# Mutating a minibinder against cyclic pyranopterin monophosphate synthase

The target was bacterial cyclic pyranopterin monophosphate synthase.

Target sequence: MAESSPLSHLDEHGAARMVDVSAKADTTREATAEGYVHMEAATLALIQQGGIPKGDVIAVARVAGIMAAKQTSTLIPMCHPLPITGVTVDLASTTETTLHITATVKTTGKTGVEMEALTAVSVAALTVYDMCKAVDRAMRIESVRLLAKSGGKSGTYTAPA

Starting binder sequence: SRKRRRLIRILRQIEKGLGEVAKEKVDEVTRDQVELAEKNFLISVKLALGFDRDIAEALLDLVQRMDKKVKHPKVKKIIRLEIEFLKTALA

Predicted complex (target, then binder):
């Protein structure tokens, strides 16, 4: 239960020294990250056809990425717990040999969610590798980066193409 | 609450089913499905302790896809109990 302190700039002795920081509205903040998993064409075909014995790779990786976003503060020591209000993780092929992963994380709070989005992509990619390594040990996870963020005091960021 | 008691009852049924199938010799595909069902169960226990809609919805999608592919009757029963748990939790 958050309760704002009702303080005035105008107490009797000019001790308007306390600004109620809880009166500042939390802002909606969003970050999107991406990454890529490169593999043999036969491996990606198996993923898309449901031929990987350990299960539906995309569905499992999506669960893993969402969980990872919500566990980021337990993995990245300088990240504090945040009230995440939404996470999506999407995986789609962009070529016959490339699986593209994006994660979008939303919060209403005072800090951004860039690390949560990056962690979601990273763990989803690791899950793809883990489920497919018996078929394609040479898979590569590449190009994990922040694509975009919005909200907060630093403003909007969009990565170069 | 009634919802919480129902969720716990379903979890106990899943745990019992997992224990029963763990005693069987099964082929590699079925073993992989059992292992994933065990992971789904652990996530479901966490959801009962602290509900998370994003995780519950993603897990429901995963388990429904498993239901279409699993053939072993005991594993299929576990998967359907996981679906029931998640639908109850999301309701």
């Amino acid at each position: 239960m958050a309760e704002s302190s009702p303080l005035s700039h105008l107490d009797e002795h000019g001790a308007a020294r306390m600004v109620d920081v809880s009166a500042k509205a939390d802002t909606t903040r969003e970050a999107t990250a991406e990454g890529y998993v490169h593999m043999e064409a036969a491996t990606l075909a198996l993923i898309q056809q449901g031929g990987i014995p350990k299960g539906d790779v995309i569905a499992v990786a999506r669960v893993a990425g969402i969980m990872a976003a919500k566990q980021t503060s337990t993995l990245i020591p300088m990240c504090h717990p945040l009230p995440i209000t939404g996470v999506t993780v999407d995986l789609a092929s962009t070529t016959e040999t490339t699986l593209h992963i994006t994660a979008t994380v939303k919060t209403t709070g005072k800090t951004g969610v860039e690390m949560e989005a990056l962690t979601a992509v990273s763990v989803a990619a690791l899950t793809v590798y883990d489920m497919c390594k018996a078929v394609d040990r040479a898979m590569r996870i590449e190009s994990v980066r922040l694509l975009a963020k919005s909200g907060g005091k630093s403003g909007t960021y969009t990565a170069p193409a | 609450s009634r919802k919480r008691r129902r969720l716990i009852r379903i979890l106990r049924q899943i745990e019992k089913g997992l224990g029963e199938v763990a005693k069987e010799k099964v082929d590699e595909v079925t073993r992989d499905q059992v292992e994933l069902a065990e992971k789904n169960f652990l996530i479901s226990v966490k959801l009962a302790l602290g509900f998370d809609r994003d995780i519950a919805e993603a897990l429901l999608d995963l388990v429904q896809r498993m239901d279409k592919k699993v053939k072993h009757p005991k594993v299929k029963k576990i998967i359907r109990l996981e679906i029931e748990f998640l639908k109850t939790a999301l309701a």

However plausible they seem, the structures and binding effects described here were computed, not measured.

## 1. Leu36Glu+Ala58Ile

In the starting binder, which served as the first working design, Leu36 on helix 2 rested against target Val60, and Ala58 on helix 3 against target Val63. Mutating both made predicted binding much weaker, and the variant could not be reliably placed on the target. Glutamate may have brought charge into a nonpolar contact, or isoleucine may have crowded a space suited to alanine.

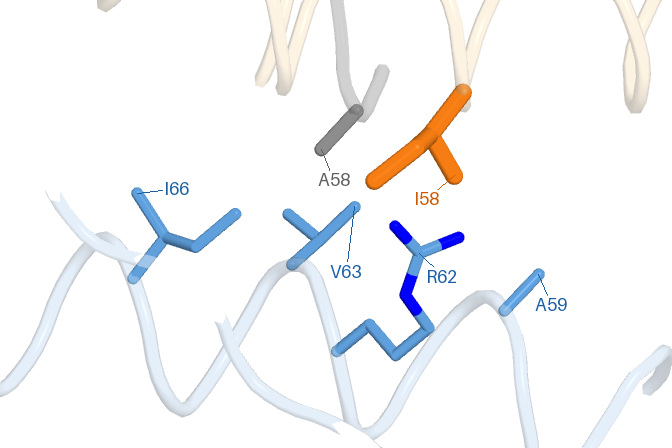
Ala58Ile near target Ala59, Arg62, Val63 and Ile66, with the old side chain gray, the new one orange and the target residues blue. Here and below, any dashes link polar atoms that lie close in one sampled model; some don't hold up in repeat predictions, and the text doesn't count them.

## 2. Ile43Ser+Ala58Pro

Ile43, on binder helix 2, touched target Met67, a helical turn from the Val63 that met binder Ala58. This variant was a far poorer predicted binder than the working design. No dependable binding arrangement emerged. Serine offers little nonpolar surface to a methionine, and proline disrupts helices, so either could have been responsible.

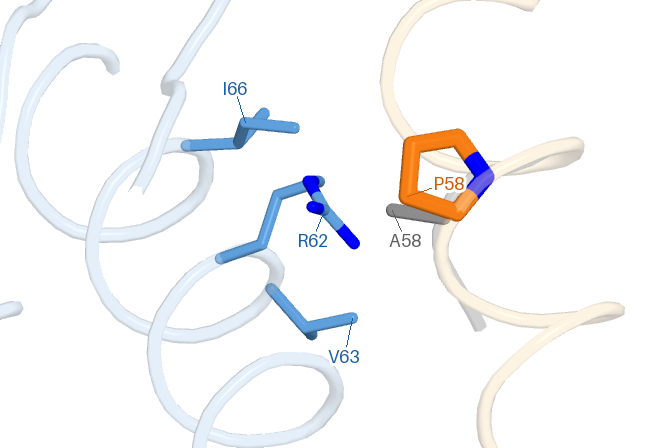
Ala58Pro beside target Arg62, Val63 and Ile66.

## 3. Asp32Leu+Ala58Leu

Leucine replaced both Asp32, which lay on helix 2 against target loop residues Pro53 and Lys54, and Ala58, opposite target Val63. The modelled interaction got much weaker, leaving the binder's position uncertain. Excess bulk at position 58 was a plausible cause, although the effect of Leu32 could not be separated from it.

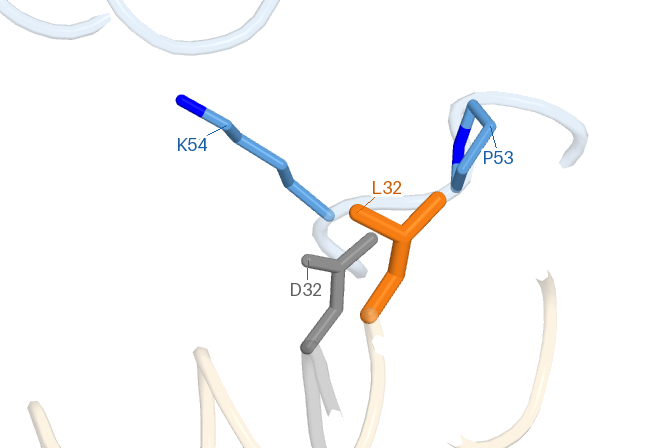
Asp32Leu with target Pro53 and Lys54.

## 4. Ala58Thr+Lys69Gln

Both mutations fell on helix 3, where Ala58 met target Val63 and Lys69 donated a hydrogen bond to the backbone of target Gly50. The pair was predicted to impair binding severely and gave no trustworthy complex. Threonine branches close to the backbone and may have fitted poorly, while the shorter, neutral glutamine may have failed to reach Gly50.

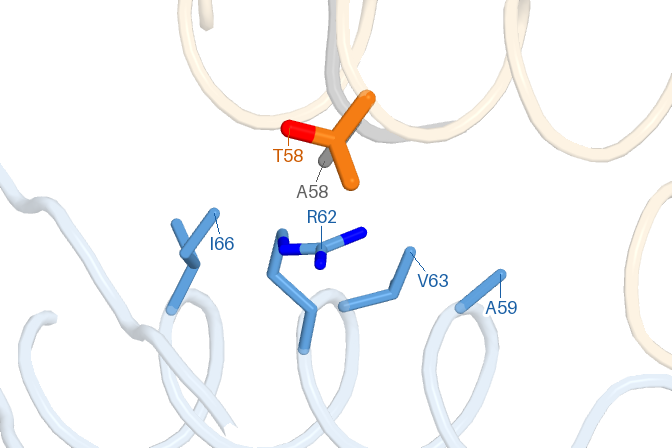
Ala58Thr among target Ala59, Arg62, Val63 and Ile66.

## 5. Ala58Arg+Arg65Tyr

Binder Arg65, on helix 3, formed a salt bridge with target Asp56. It was mutated together with Ala58, the neighbor of target Val63. By the model, the variant was far less likely to bind, and its placement was unresolved. Tyrosine cannot supply a positive partner for Asp56, and arginine at position 58 would probably have forced a long, charged side chain against a nonpolar surface.

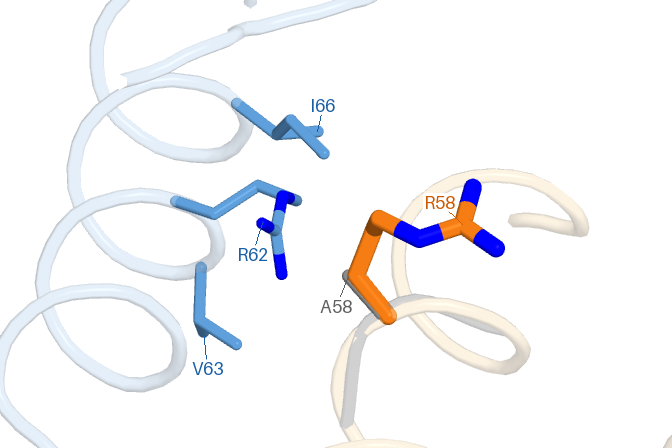
Ala58Arg near target Arg62, Val63 and Ile66, with the variant laid onto the earlier design's pose.

## 6. Leu62Ala

From helix 3, Leu62 reached across target Ala59, Val60 and Val63. Shortening it to alanine weakened predicted binding. Ala62 retained only the contact with Ala59. Elsewhere, binder Arg65 settled against target Asp56, and binder Asp32 lost touch with target Pro53. The leucine's length was probably needed to cover the target's valines.

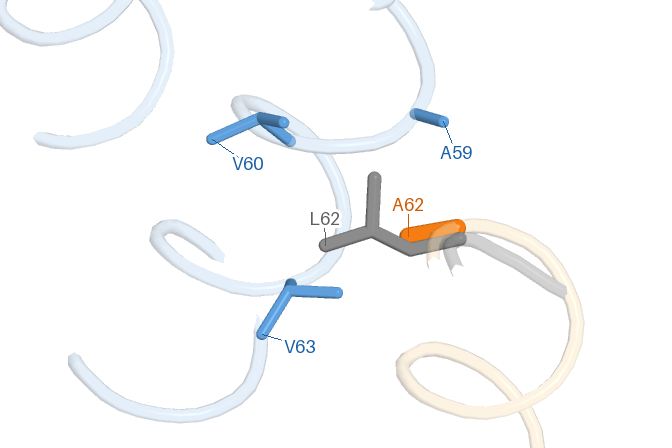
Leu62Ala opposite target Ala59, Val60 and Val63.

## 7. Asp54Gly

Asp54, early in helix 3, lay against target Lys70, formed a salt bridge with it and hydrogen-bonded to the backbone of target Val87. With glycine there, the modelled interaction became far weaker, and the binder had no well-defined seat on the target. This single mutation suggested that the carboxylate anchored the binder, though glycine may also have loosened the helix.

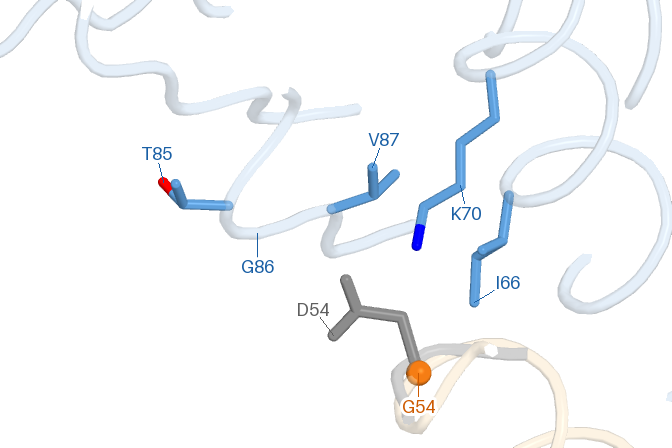
Asp54Gly with target Ile66, Lys70, Thr85, Gly86 and Val87.

## 8. Asp32Tyr+Ala91Ser

Binder Asp32 touched target Pro53 and Lys54, whereas the C-terminal Ala91 had no lasting contact with the target. The variant was a much better predicted binder and became the working design. Tyr32 met the same loop residues, and Ser91 stayed out of the interface. An aromatic ring can lie against proline and the hydrocarbon part of lysine, making tyrosine the likelier contributor, but neither mutation was tested alone.

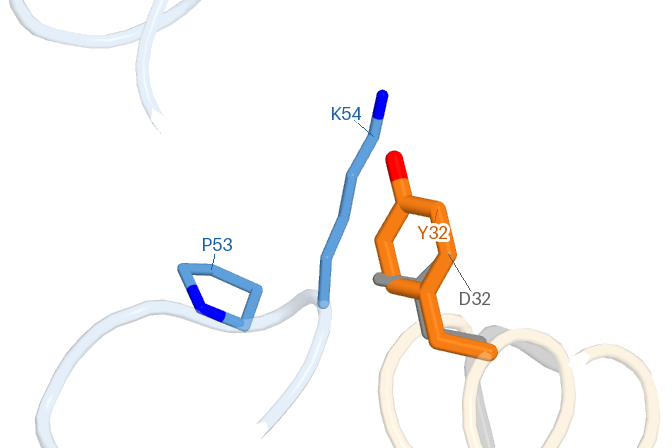
Asp32Tyr beside target Pro53 and Lys54.

## 9. Ala48Leu+Val63Leu

Neither Ala48 on helix 2 nor the binder's own Val63 on helix 3 consistently touched the target. Changing both to leucine was predicted to impair binding relative to the new working design. The leucines also remained outside the interface, so contacts did not explain the result. The added bulk may have disturbed the binder's own packing.

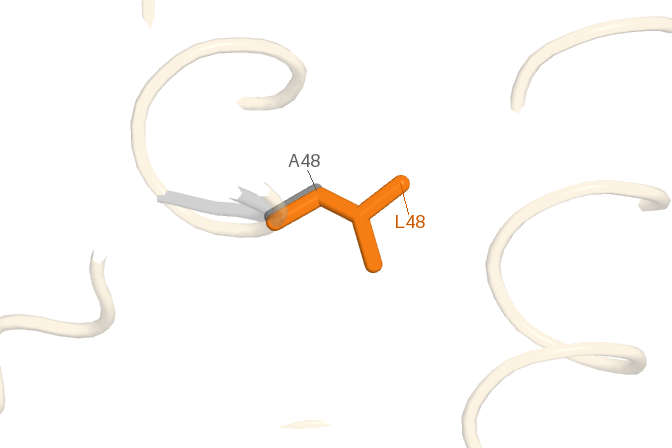
Ala48Leu, with no target residue close enough to be drawn.

## 10. Arg9Glu

Arg9 sat on helix 1, with no steady partner on the target. Reversing its charge strengthened the modelled interaction, and the mutation joined the working design. Glu9 made no lasting target contact either, so any explanation was indirect. Helix 1 was rich in arginine and lysine, and a glutamate may have eased repulsion among them.

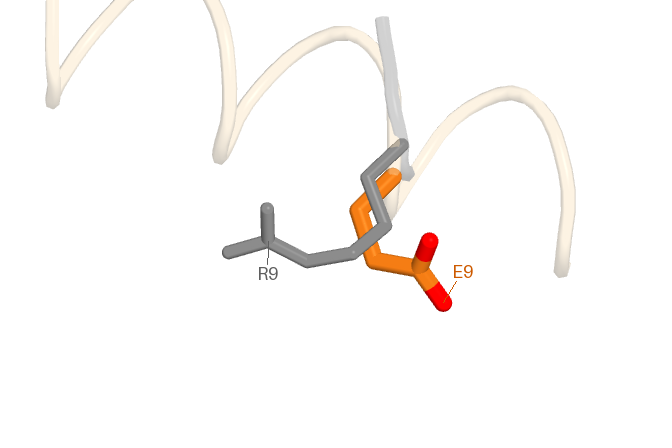
Arg9Glu, with no target residue near enough to show.

## 11. Tyr32His

Binder Tyr32, lying against target Pro53 and Lys54, was changed to histidine. Predicted binding was weaker, so tyrosine stayed. His32 touched the same residues, but its smaller, more polar ring probably covered them less well. This supported the idea that tyrosine had contributed to the gain in variant 8.

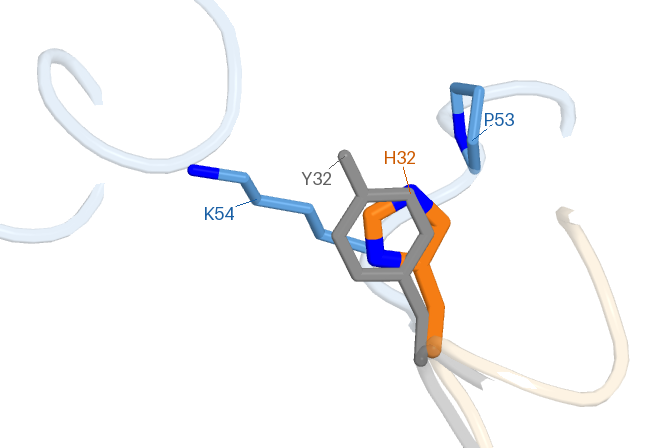
Tyr32His next to target Pro53 and Lys54.

## 12. Phe51Lys+Val70Ala

Phe51 and Val70 occupied binder loops and made no persistent target contacts. Replacing them left the binder less likely to bind, by the model. Neither new residue engaged the target, but binder Leu59 gained contact with target Val63, and binder Asp54 lost its close packing against target Lys70. Removing nonpolar bulk from the loops flanking helix 3 may have shifted that helix.

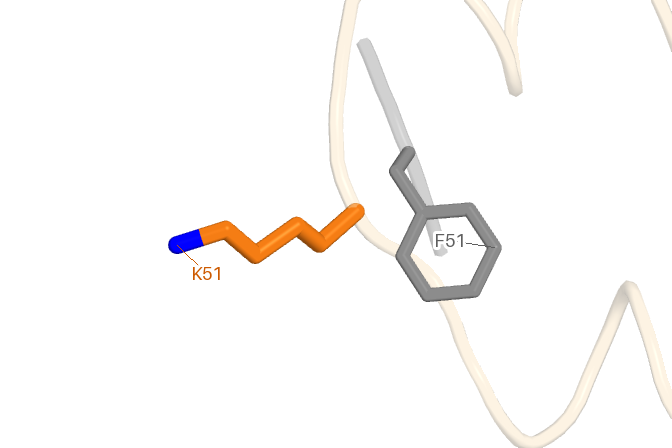
Phe51Lys, with no target residue within drawing range.

## 13. Tyr32Asn+Asp52Trp

Binder Tyr32 covered target Pro53 and Lys54, while Asp52, in the loop before helix 3, lay against target Lys70 in a salt bridge. The double mutation produced a far poorer predicted binder.

Asn32 kept the loop contacts and added a hydrogen bond to the Pro53 backbone. Trp52 still touched Lys70 but could not pair with its charge. Binder Asp54 also lost its salt bridge to Lys70 and its packing against that residue and target Gly86. Disruption around Lys70, together with the loss of the tyrosine ring, probably outweighed the new hydrogen bond.

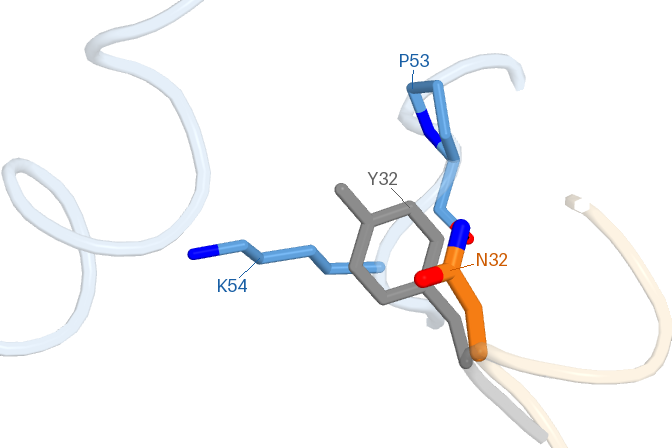
Tyr32Asn alongside target Pro53 and Lys54.

## 14. Ile43Ser+Ile55Leu

Ile43 on helix 2 and Ile55 on helix 3 both pressed against target Met67, and Ile55 also met target Lys70. Predicted binding became much weaker when both were replaced.

Ser43 only grazed Met67, and Leu55 made faint contact with target Val63, Ile66 and Met67. Binder Asp54 now packed against target Val87 instead of Lys70, and binder Ala58 lost its contact with Val63. The isoleucines seemed to form a close-fitting surface for the methionine, although their separate contributions remained unknown.

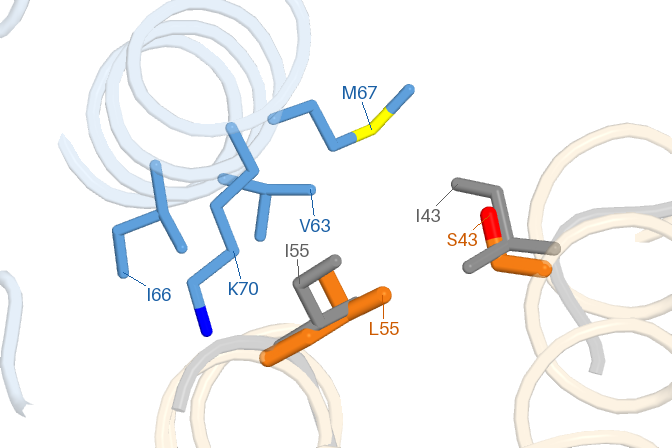
Ile43Ser+Ile55Leu with target Val63, Ile66, Met67 and Lys70.

## 15. Leu42Glu+Ala48Leu

Leu42 and Ala48, both on helix 2, lacked any sustained contact with the target. Mutating them together was predicted to improve binding, and both changes were carried forward. The new residues also lay outside the interface, and contacts offered no explanation. Because Ala48Leu had appeared in the poorer variant 9, the accompanying mutation or the intervening Arg9Glu presumably made the difference.

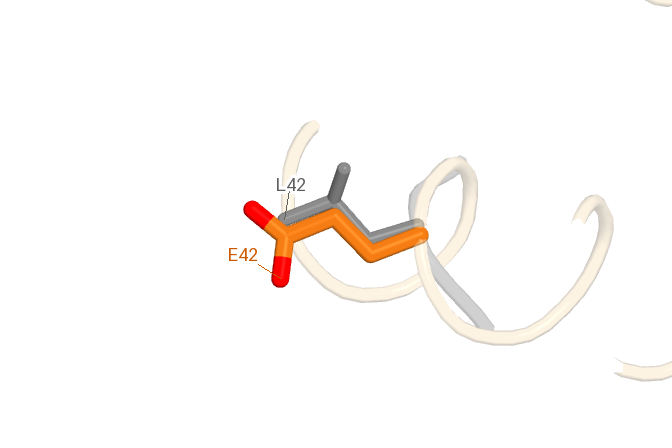
Leu42Glu, with the target too distant to be drawn.

## 16. Gly17Val+Leu86Asn

Gly17 on helix 1 and Leu86 on helix 4 had no regular target partners. The modelled interaction got weaker with these mutations, which were discarded. Neither new side chain engaged the target, leaving the cause unclear. Valine may have been too large for its site, or asparagine too polar to replace leucine in the fold.

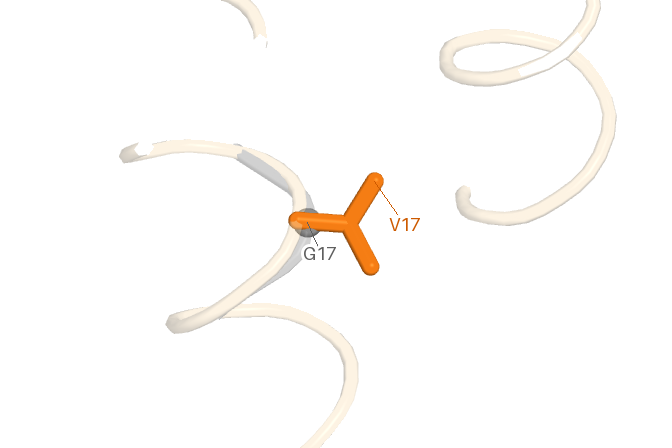
Gly17Val, with no target residue close enough to appear.

## 17. Leu59Ile+Asp61Thr

On helix 3, Leu59 only brushed target Val63, while Asp61 formed a salt bridge with target Arg62. By the model, this variant was much less likely to bind than the working design. Ile59 made firmer contact with Val63, but Thr61 had no steady target contact. The lost charge pair was a likely cause, though adding β-branched residues may also have strained the helix.

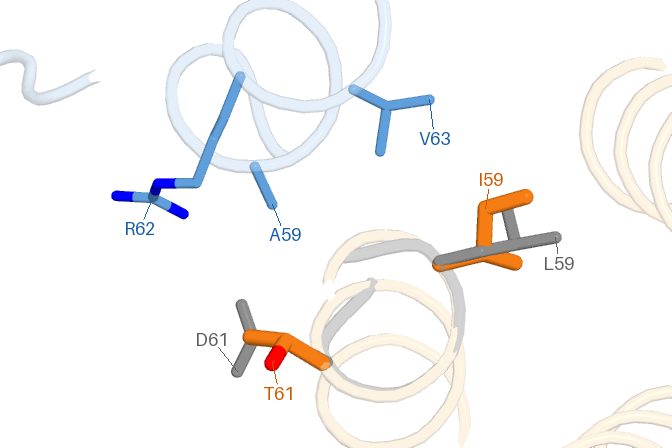
Leu59Ile+Asp61Thr facing target Ala59, Arg62 and Val63.

## The final design

The best design overall was variant 15, which carried Arg9Glu+Asp32Tyr+Leu42Glu+Ala48Leu+Ala91Ser. It was a far better predicted binder than the starting design, and its interface was modelled with confidence. Of the mutated residues, only Tyr32 steadily touched the target.

Final binder sequence: SRKRRRLIEILRQIEKGLGEVAKEKVDEVTRYQVELAEKNFEISVKLLLGFDRDIAEALLDLVQRMDKKVKHPKVKKIIRLEIEFLKTALS

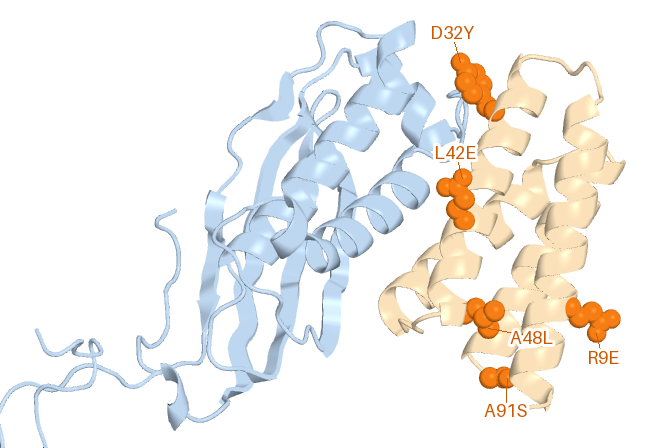
The whole final complex, with the target pale blue, the binder pale orange and the side chains that differ from the start as orange spheres.

## What the predictions favored

The predictions favored a close-fitting nonpolar center along the target helix: binder Leu36 against target Val60, Leu62 across Ala59, Val60 and Val63, Ala58 against Val63, and Ile43 and Ile55 around Met67. Alanine appeared the safest choice at position 58. Every replacement came with much weaker predicted binding, although each was accompanied by a second mutation.

Around that center, the favored binder matched the target's charges. Its Asp52 and Asp54 paired with target Lys70, Asp61 with target Arg62, and Arg65 with target Asp56. Binder Asp54 and Lys69 also hydrogen-bonded to the target backbone at Val87 and Gly50, respectively. Against target Pro53 and Lys54, the best predicted binders carried tyrosine at position 32.

Single mutations argued against removing the Asp54 side chain, shortening Leu62 or exchanging Tyr32 for histidine. Paired mutations suggested avoiding bulk or proline at position 58, polar residues in the nonpolar center and the loss of salt bridges. Changes outside the interface moved predicted binding in both directions, and only Glu9 was shown to be favored on its own.